Target, the probable transcription termination protein NusA from a Micrarchaeota archaeon (possibly a single domain): MTSVISNEELQLINLLEDSTGAKALDVVNNDDGVIFVVTQGELGKAIGKQGVNIQKLKKQFGKPVEMIEFSPELEVFLKNLFKPVAVEEIDSKEENKIVHIKVDAENKGLAIGRNGSKIKKARLLLKRLFNVDDFKIL

Starting nanobody: QVQLVESGGGLVQPGGSLRLSCAASRSISNLLYVGWYRQAPGKERESVASHYSEGIIDYADSVKGRFTISRDNAKNTVYLQMNSLKPEDTAVYYCTTHKLGSFGPSWGQGTQVTVSS

The two are predicted to dock like this:
Amino acid sequence: MTSVISNEELQLINLLEDSTGAKALDVVNNDDGVIFVVTQGELGKAIGKQGVNIQKLKKQFGKPVEMIEFSPELEVFLKNLFKPVAVEEIDSKEENKIVHIKVDAENKGLAIGRNGSKIKKARLLLKRLFNVDDFKIL
Amino acid sequence: QVQLVESGGGLVQPGGSLRLSCAASRSISNLLYVGWYRQAPGKERESVASHYSEGIIDYADSVKGRFTISRDNAKNTVYLQMNSLKPEDTAVYYCTTHKLGSFGPSWGQGTQVTVSS
Repeated sequence: MTSVISNEELQLINLLEDSTGAKALDVVNNDDGVIFVVTQGELGKAIGKQGVNIQKLKKQFGKPVEMIEFSPELEVFLKNLFKPVAVEEIDSKEENKIVHIKVDAENKGLAIGRNGSKIKKARLLLKRLFNVDDFKIL
Repeated sequence: QVQLVESGGGLVQPGGSLRLSCAASRSISNLLYVGWYRQAPGKERESVASHYSEGIIDYADSVKGRFTISRDNAKNTVYLQMNSLKPEDTAVYYCTTHKLGSFGPSWGQGTQVTVSS
């Protein structure tokens, strides 16, 4: 049984909804930035026209903010998680809780993030939502 | 691993109501997501209603105000109450879940809903 929402995470999710109208089911917040996992169909609200809502939140938090649309399908969620970087190949072994992906080689740095900031947050989300133990970008 | 069986579909006149049920083979209390999708002939499968473990509920705009998703964890059953049905609601309705630790969703076989005079 997992409760993926702490009191601090719930406050952030409520702030997102109050600010944008968008519903989120999860959030990762650390010094390097915030990722909201919004429920299906809520991405447009979260970002806002021409990014107005996400830019407002970036100012409020004083750090990067990303919005990722949830999908119950792992492969769809992986593609959402790493947009705009294309996920070219997915090698997953559910029995071993392993997910390895290949991304567009020119954009691998973006998928990893400065000092691994993106891949660290991705690992937390993949563990919480899909119980992935071993995630790598090849 | 979760087996899902939908029931409650059928033929109904416009403006009528149906209640769909989805019986799960295992406890649904630990599922992150349960939902209903539908697929009309010649169209892609689309999400209709979603119920997340945190209590978040979402509906497609086309059914908002007319359809209500609910779950009964004690009976391991998910429901879709469909009111004010329209011919455009005609489709096969599928129950789906996301079990924590699963890499893909589980799907039922579907139940036909037909709305016509």

The site spans target loop residues K23, T39, Q40, F70, P72 and E73, strand residues such as L25 and V99, and helical residues such as L74, E94, L129 and F130. Both chains are numbered sequentially, without an antibody numbering scheme. All structures and outcomes here come from computation, and none from measurement. Each design is built on and compared with the baseline, the best design so far.

## P105A

P105A in the binder's CDR3 raises computed binding and becomes the baseline. Proline touches target P72 and E73, whereas alanine touches only P72. The smaller residue may give the framework access to target E73, which gains a salt bridge from binder R45 and packing from W107. Binder F103 loses its backbone hydrogen bond to target L74.

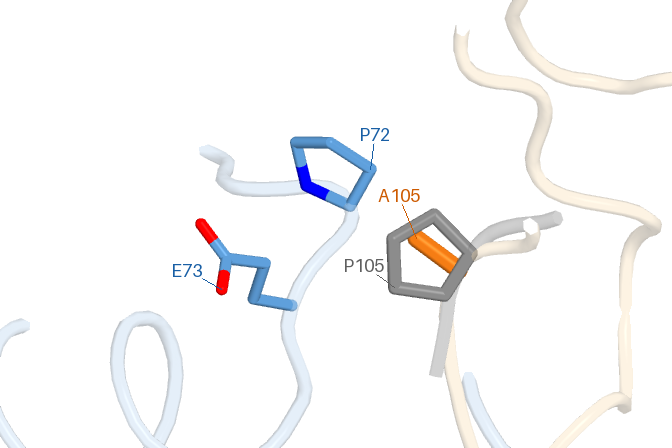
P105A beside target P72 and E73, with the old side chain gray, the new one orange and target residues blue. Dashes in these pictures mark polar contacts in a single prediction; some don't hold up in repeat predictions, and the text doesn't count them.

## E54D

E54D in CDR2 brings a large predicted loss, with no reliable binding pose. The glutamate has no stable target contact and aspartate retains its charge, so the contacts do not explain this result.

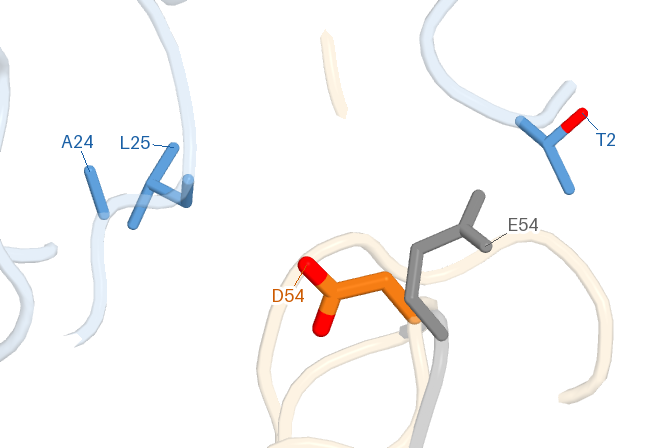
E54D with target T2, A24 and L25.

## L100E

L100E in CDR3 is expected to hurt badly. Leucine rests against target T2, S3 and L129, while the glutamate design cannot be placed with confidence. A negative charge may suit this partly hydrophobic spot poorly.

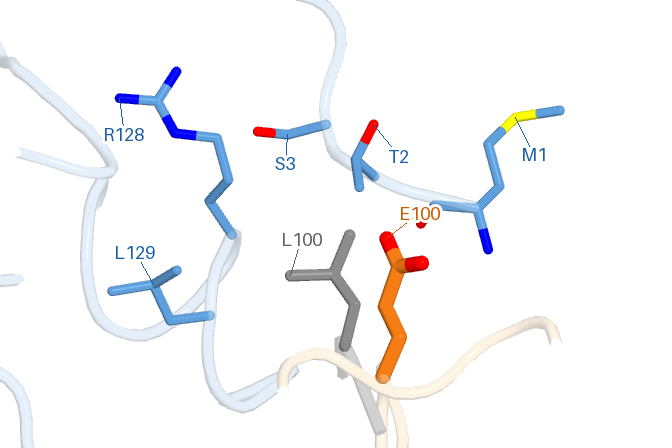
L100E, overlaid on the baseline pose, with target T2, S3 and L129.

## Y52L

With Y52L in CDR2, computed binding drops sharply and the pose becomes uncertain. Tyrosine covers target L25, T39 and F70 and hydrogen-bonds to Q40. The shorter, branched leucine has no hydroxyl and may not reach across this patch.

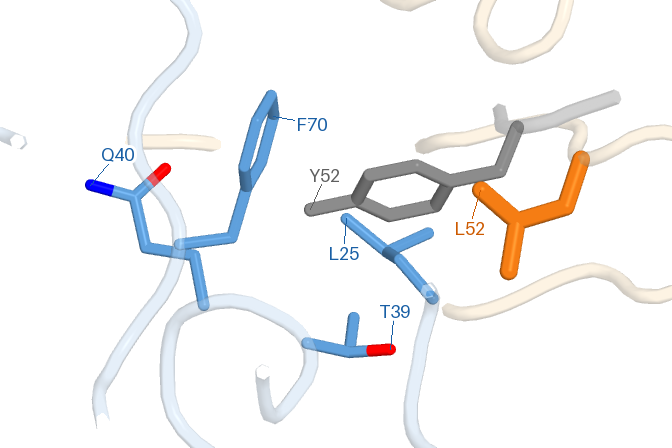
Y52L with target L25, T39, Q40 and F70.

## L100F+G101D

L100F+G101D makes the modelled interaction much weaker, leaving no dependable pose. In the baseline, binder L100 lies against target L129, and G101 forms a backbone hydrogen bond with the same residue. Added bulk or charge could disturb this close approach, but the replacements' effects cannot be separated.

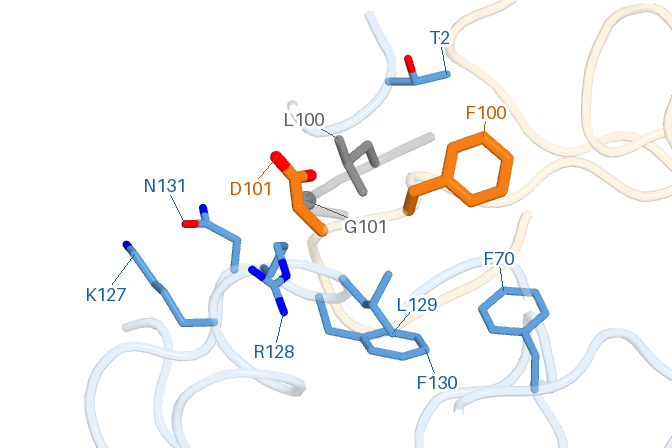
L100F+G101D, overlaid on the baseline pose, near target R128, L129 and F130.

## G104R

G104R in CDR3 yields a large predicted gain and joins P105A in the baseline. Glycine only grazes target P72, whereas arginine reaches target E94 in a salt bridge, a likely source of the gain. Binder F103 also acquires a backbone hydrogen bond to target F130, while binder Y33 loses its bond to target Q40.

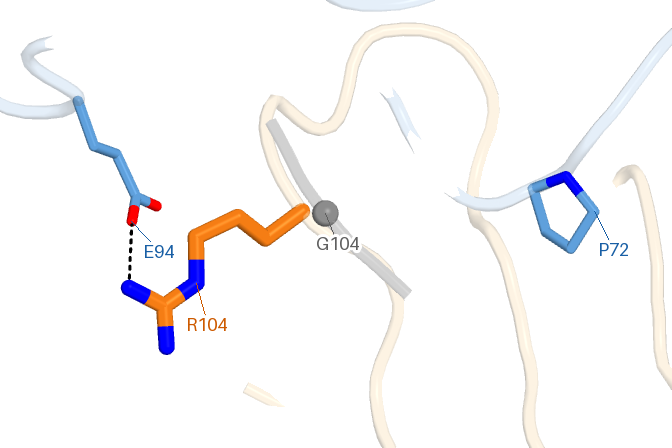
G104R with target P72 and E94.

## S50E+I56V

Computed binding falls steeply with S50E+I56V in CDR2, and no clear pose emerges. Binder S50 hydrogen-bonds to target Q40, and I56 sits against target K23 and T39. Glutamate may crowd the first site and valine may underfill the second, but either could be responsible.

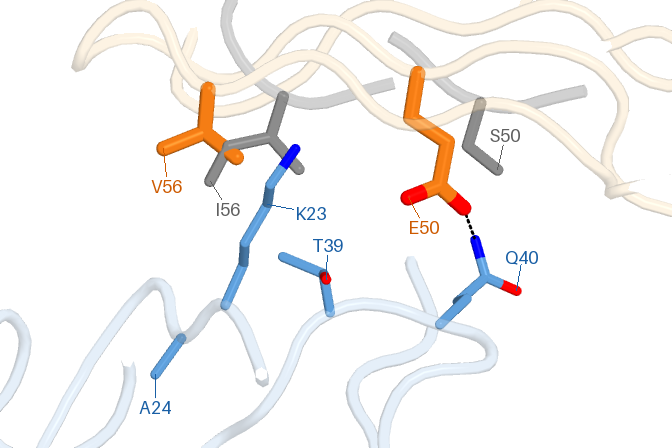
S50E+I56V with target K23, T39 and Q40.

## H98F+L100R

H98F+L100R strengthens the modelled interaction, and both replacements are carried forward. Phenylalanine gives up histidine's hydrogen bond to the target L129 backbone but adds target F70 to its packing on P72 and F130. Arginine retains leucine's contact with target L129, while adding a salt bridge to D26 and a hydrogen bond to the L25 backbone. Both changes look chemically suitable, though neither is tested alone. The nearby target D26 may also explain the earlier loss with L100E.

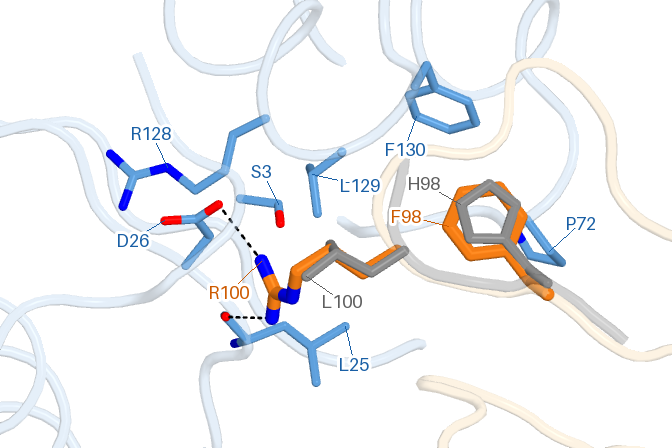
H98F+L100R with target L25, D26, P72, L129 and F130.

## Y52R

Y52R produces a large predicted loss. Arginine still touches target L25 and hydrogen-bonds to the A24 backbone, but abandons tyrosine's contacts with T39, Q40 and F70. Binder S50 and I56 also lose their hold on target Q40 and T39, suggesting that CDR2 sits less well.

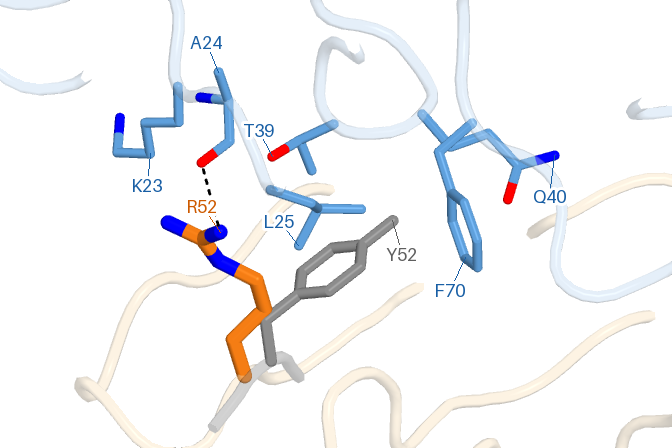
Y52R with target A24, L25, T39, Q40 and F70.

## G101A

G101A is expected to hurt severely, and its pose is unresolved. Glycine's backbone bonds to that of target L129, an arrangement that may leave no room for a methyl group or require angles that only glycine readily adopts. G101D alone could therefore account for the earlier loss with L100F+G101D.

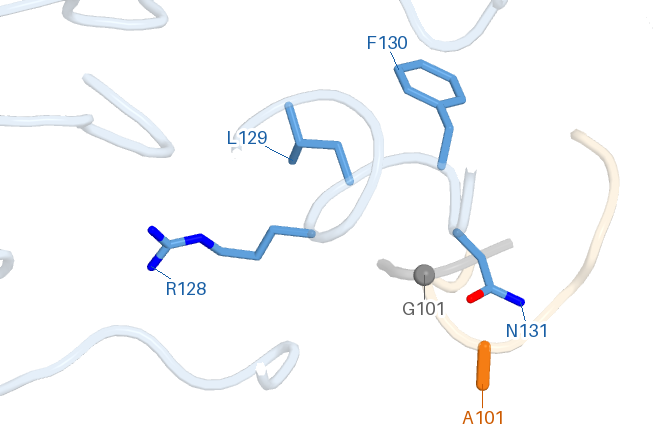
G101A, overlaid on the baseline pose, with target R128, L129, F130 and N131.

## Y52M+F103M

Y52M+F103M leaves computed binding about level, so the baseline stands. Binder M52 keeps target T39 and F70 but loses L25 and the bond to Q40. Binder M103 keeps target L74, E94, K97, V99 and the F130 backbone bond, but loses S92, K93 and V132. Flexible, nonpolar methionine seems able to stand in for both rings, although shifts elsewhere, including a new bond from binder Y37 to target E73, may compensate.

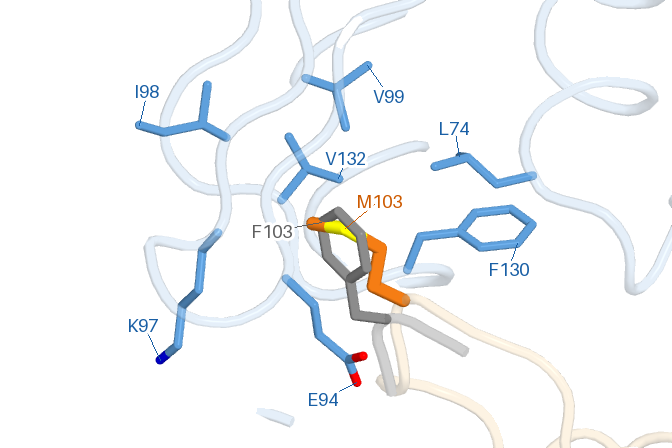
F103M with target L74, E94, K97, V99 and F130.

## L32S+S50T

The modelled interaction weakens greatly with L32S+S50T. In CDR1, serine loses leucine's packing on target F70, while binder T50 merely brushes target Q40, which S50 hydrogen-bonds. Binder Y52 also leaves target F70, and R104 loses the salt bridge it makes with target E75 in this baseline. Either replacement could start these changes.

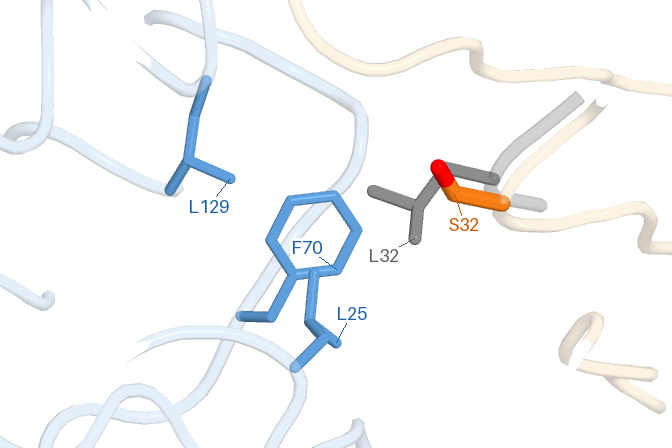
L32S with target L25, F70 and L129.

## F98N

F98N sends computed binding far down. Asparagine touches target P72 and hydrogen-bonds to its backbone, but loses phenylalanine's packing on F70 and F130. The salt bridge from binder R45 to target E73 also disappears. This patch appears to prefer a ring, whether histidine or phenylalanine, to a small amide.

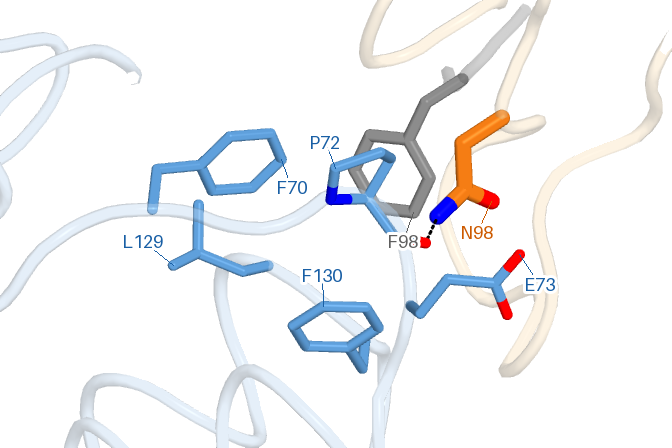
F98N with target F70, P72, E73, L129 and F130.

## S102I

S102I in CDR3 gives a predicted loss. Serine is only marginally in contact with target L129 and F130, and isoleucine does little more than skim these and N131. It may add hydrophobic surface without burying it, and a new hydrogen bond from binder Y52 to target Q40 does not make up the difference.

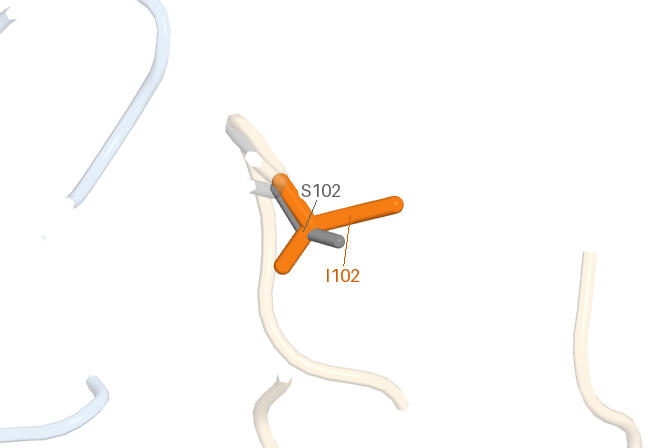
S102I, with no target residue near enough to be drawn.

## F103E

F103E is expected to hurt greatly and yields no trustworthy pose. Phenylalanine lies among target L74, V99 and V132 and against the stretch from S92 to K97. Glutamate would probably bury a charge among these nonpolar side chains, close to the like-charged target E94.

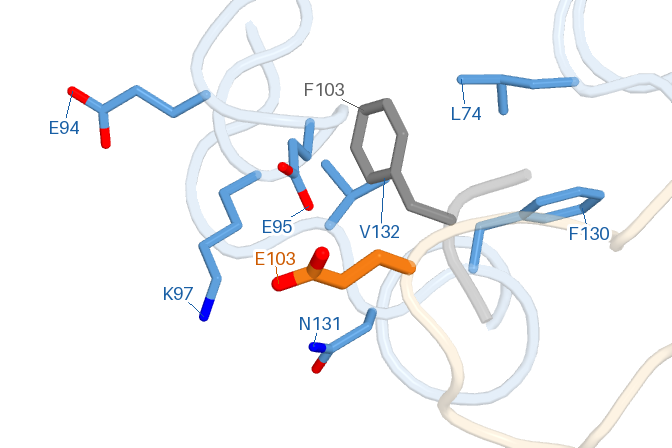
F103E with target L74, E94, K97 and V132.

## F103H

With F103H, computed binding goes down, though less than with glutamate. Histidine retains target L74 and E94 and hydrogen-bonds to S92, but loses contacts including V99, V132 and the F130 backbone bond. Together with the methionine design, this suggests that nonpolar character matters more here than a ring.

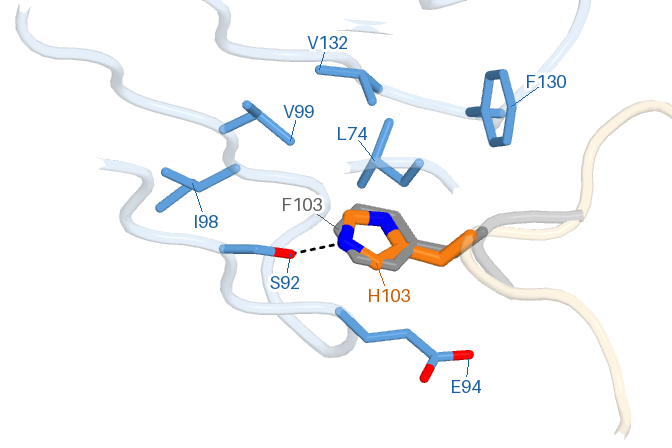
F103H with target L74, S92, E94, V99 and V132.

## S102L

S102L weakens the modelled interaction. Like serine, leucine hardly reaches target L129 and F130, so the contacts offer no direct explanation. As with isoleucine, the extra hydrophobic bulk apparently finds nothing to fill.

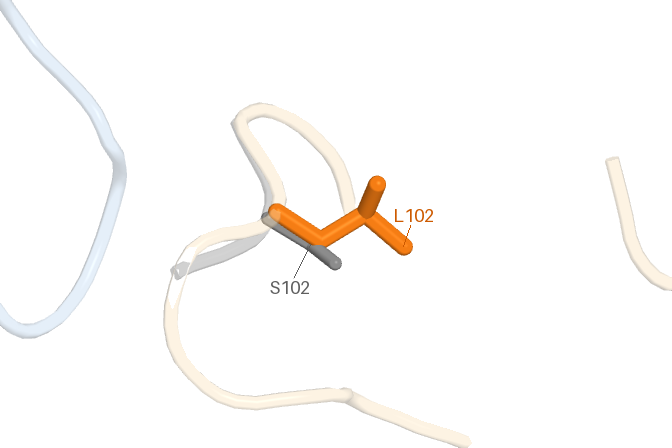
S102L, with no target residue within drawing range.

## L32I+S50R

L32I+S50R results in a large predicted loss. Binder I32 keeps target F70 and adds L25, and R50 hydrogen-bonds to target Q40 as serine does. However, binder Y37 loses target Q40 and P72, and binder R45 loses its salt bridge to target E73. The long arginine may displace the framework, although its effect is not isolated.

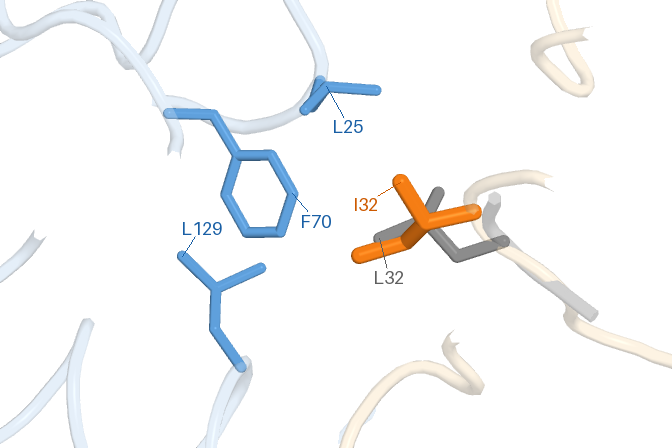
L32I with target L25, F70 and L129.

## Best design and target preferences

The best design carries H98F+L100R+G104R+P105A, with a confidently modelled interface and much higher computed binding than the starting nanobody.

Final sequence: QVQLVESGGGLVQPGGSLRLSCAASRSISNLLYVGWYRQAPGKERESVASHYSEGIIDYADSVKGRFTISRDNAKNTVYLQMNSLKPEDTAVYYCTTFKRGSFRASWGQGTQVTVSS

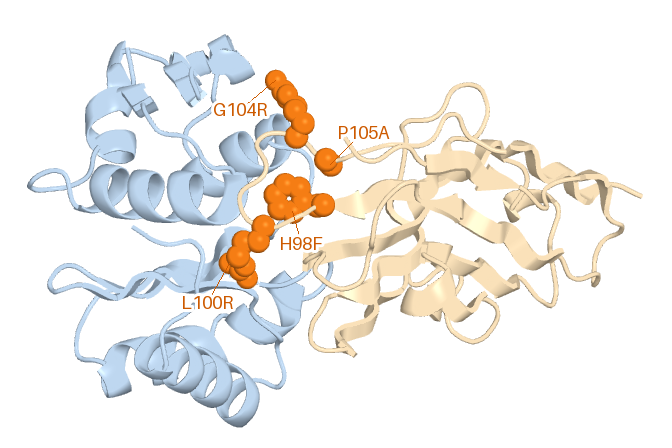
The final complex, with the target pale blue, the binder pale orange and side chains that differ from the start as orange spheres.

The predictions favor nonpolar packing flanked by positive charges. Binder position 98 suits an aromatic ring against target F70, P72 and F130, and position 103 a large nonpolar side chain against target L74, V99 and V132. Tyrosine at binder 52 spans target L25, T39, Q40 and F70. Methionine appears tolerated at 52 and 103, though it is tested only as a pair.

Arginine at binder 104 has the clearest individual support, pairing with target E94 when introduced and with E75 in the final model. Binder R100 and R45 meet target D26 and E73. The predictions also favor small residues at several binder positions: glycine at 101, serine at 102 and alanine at 105. Binder L32 and S50 are best retained, although the evidence comes only from paired replacements.

The replacements to avoid, as modelled, are glutamate at binder 100, glutamate or histidine at 103, asparagine at 98, leucine or arginine at 52, any side chain at 101, hydrophobic bulk at 102 and, for reasons that remain unclear, aspartate at 54.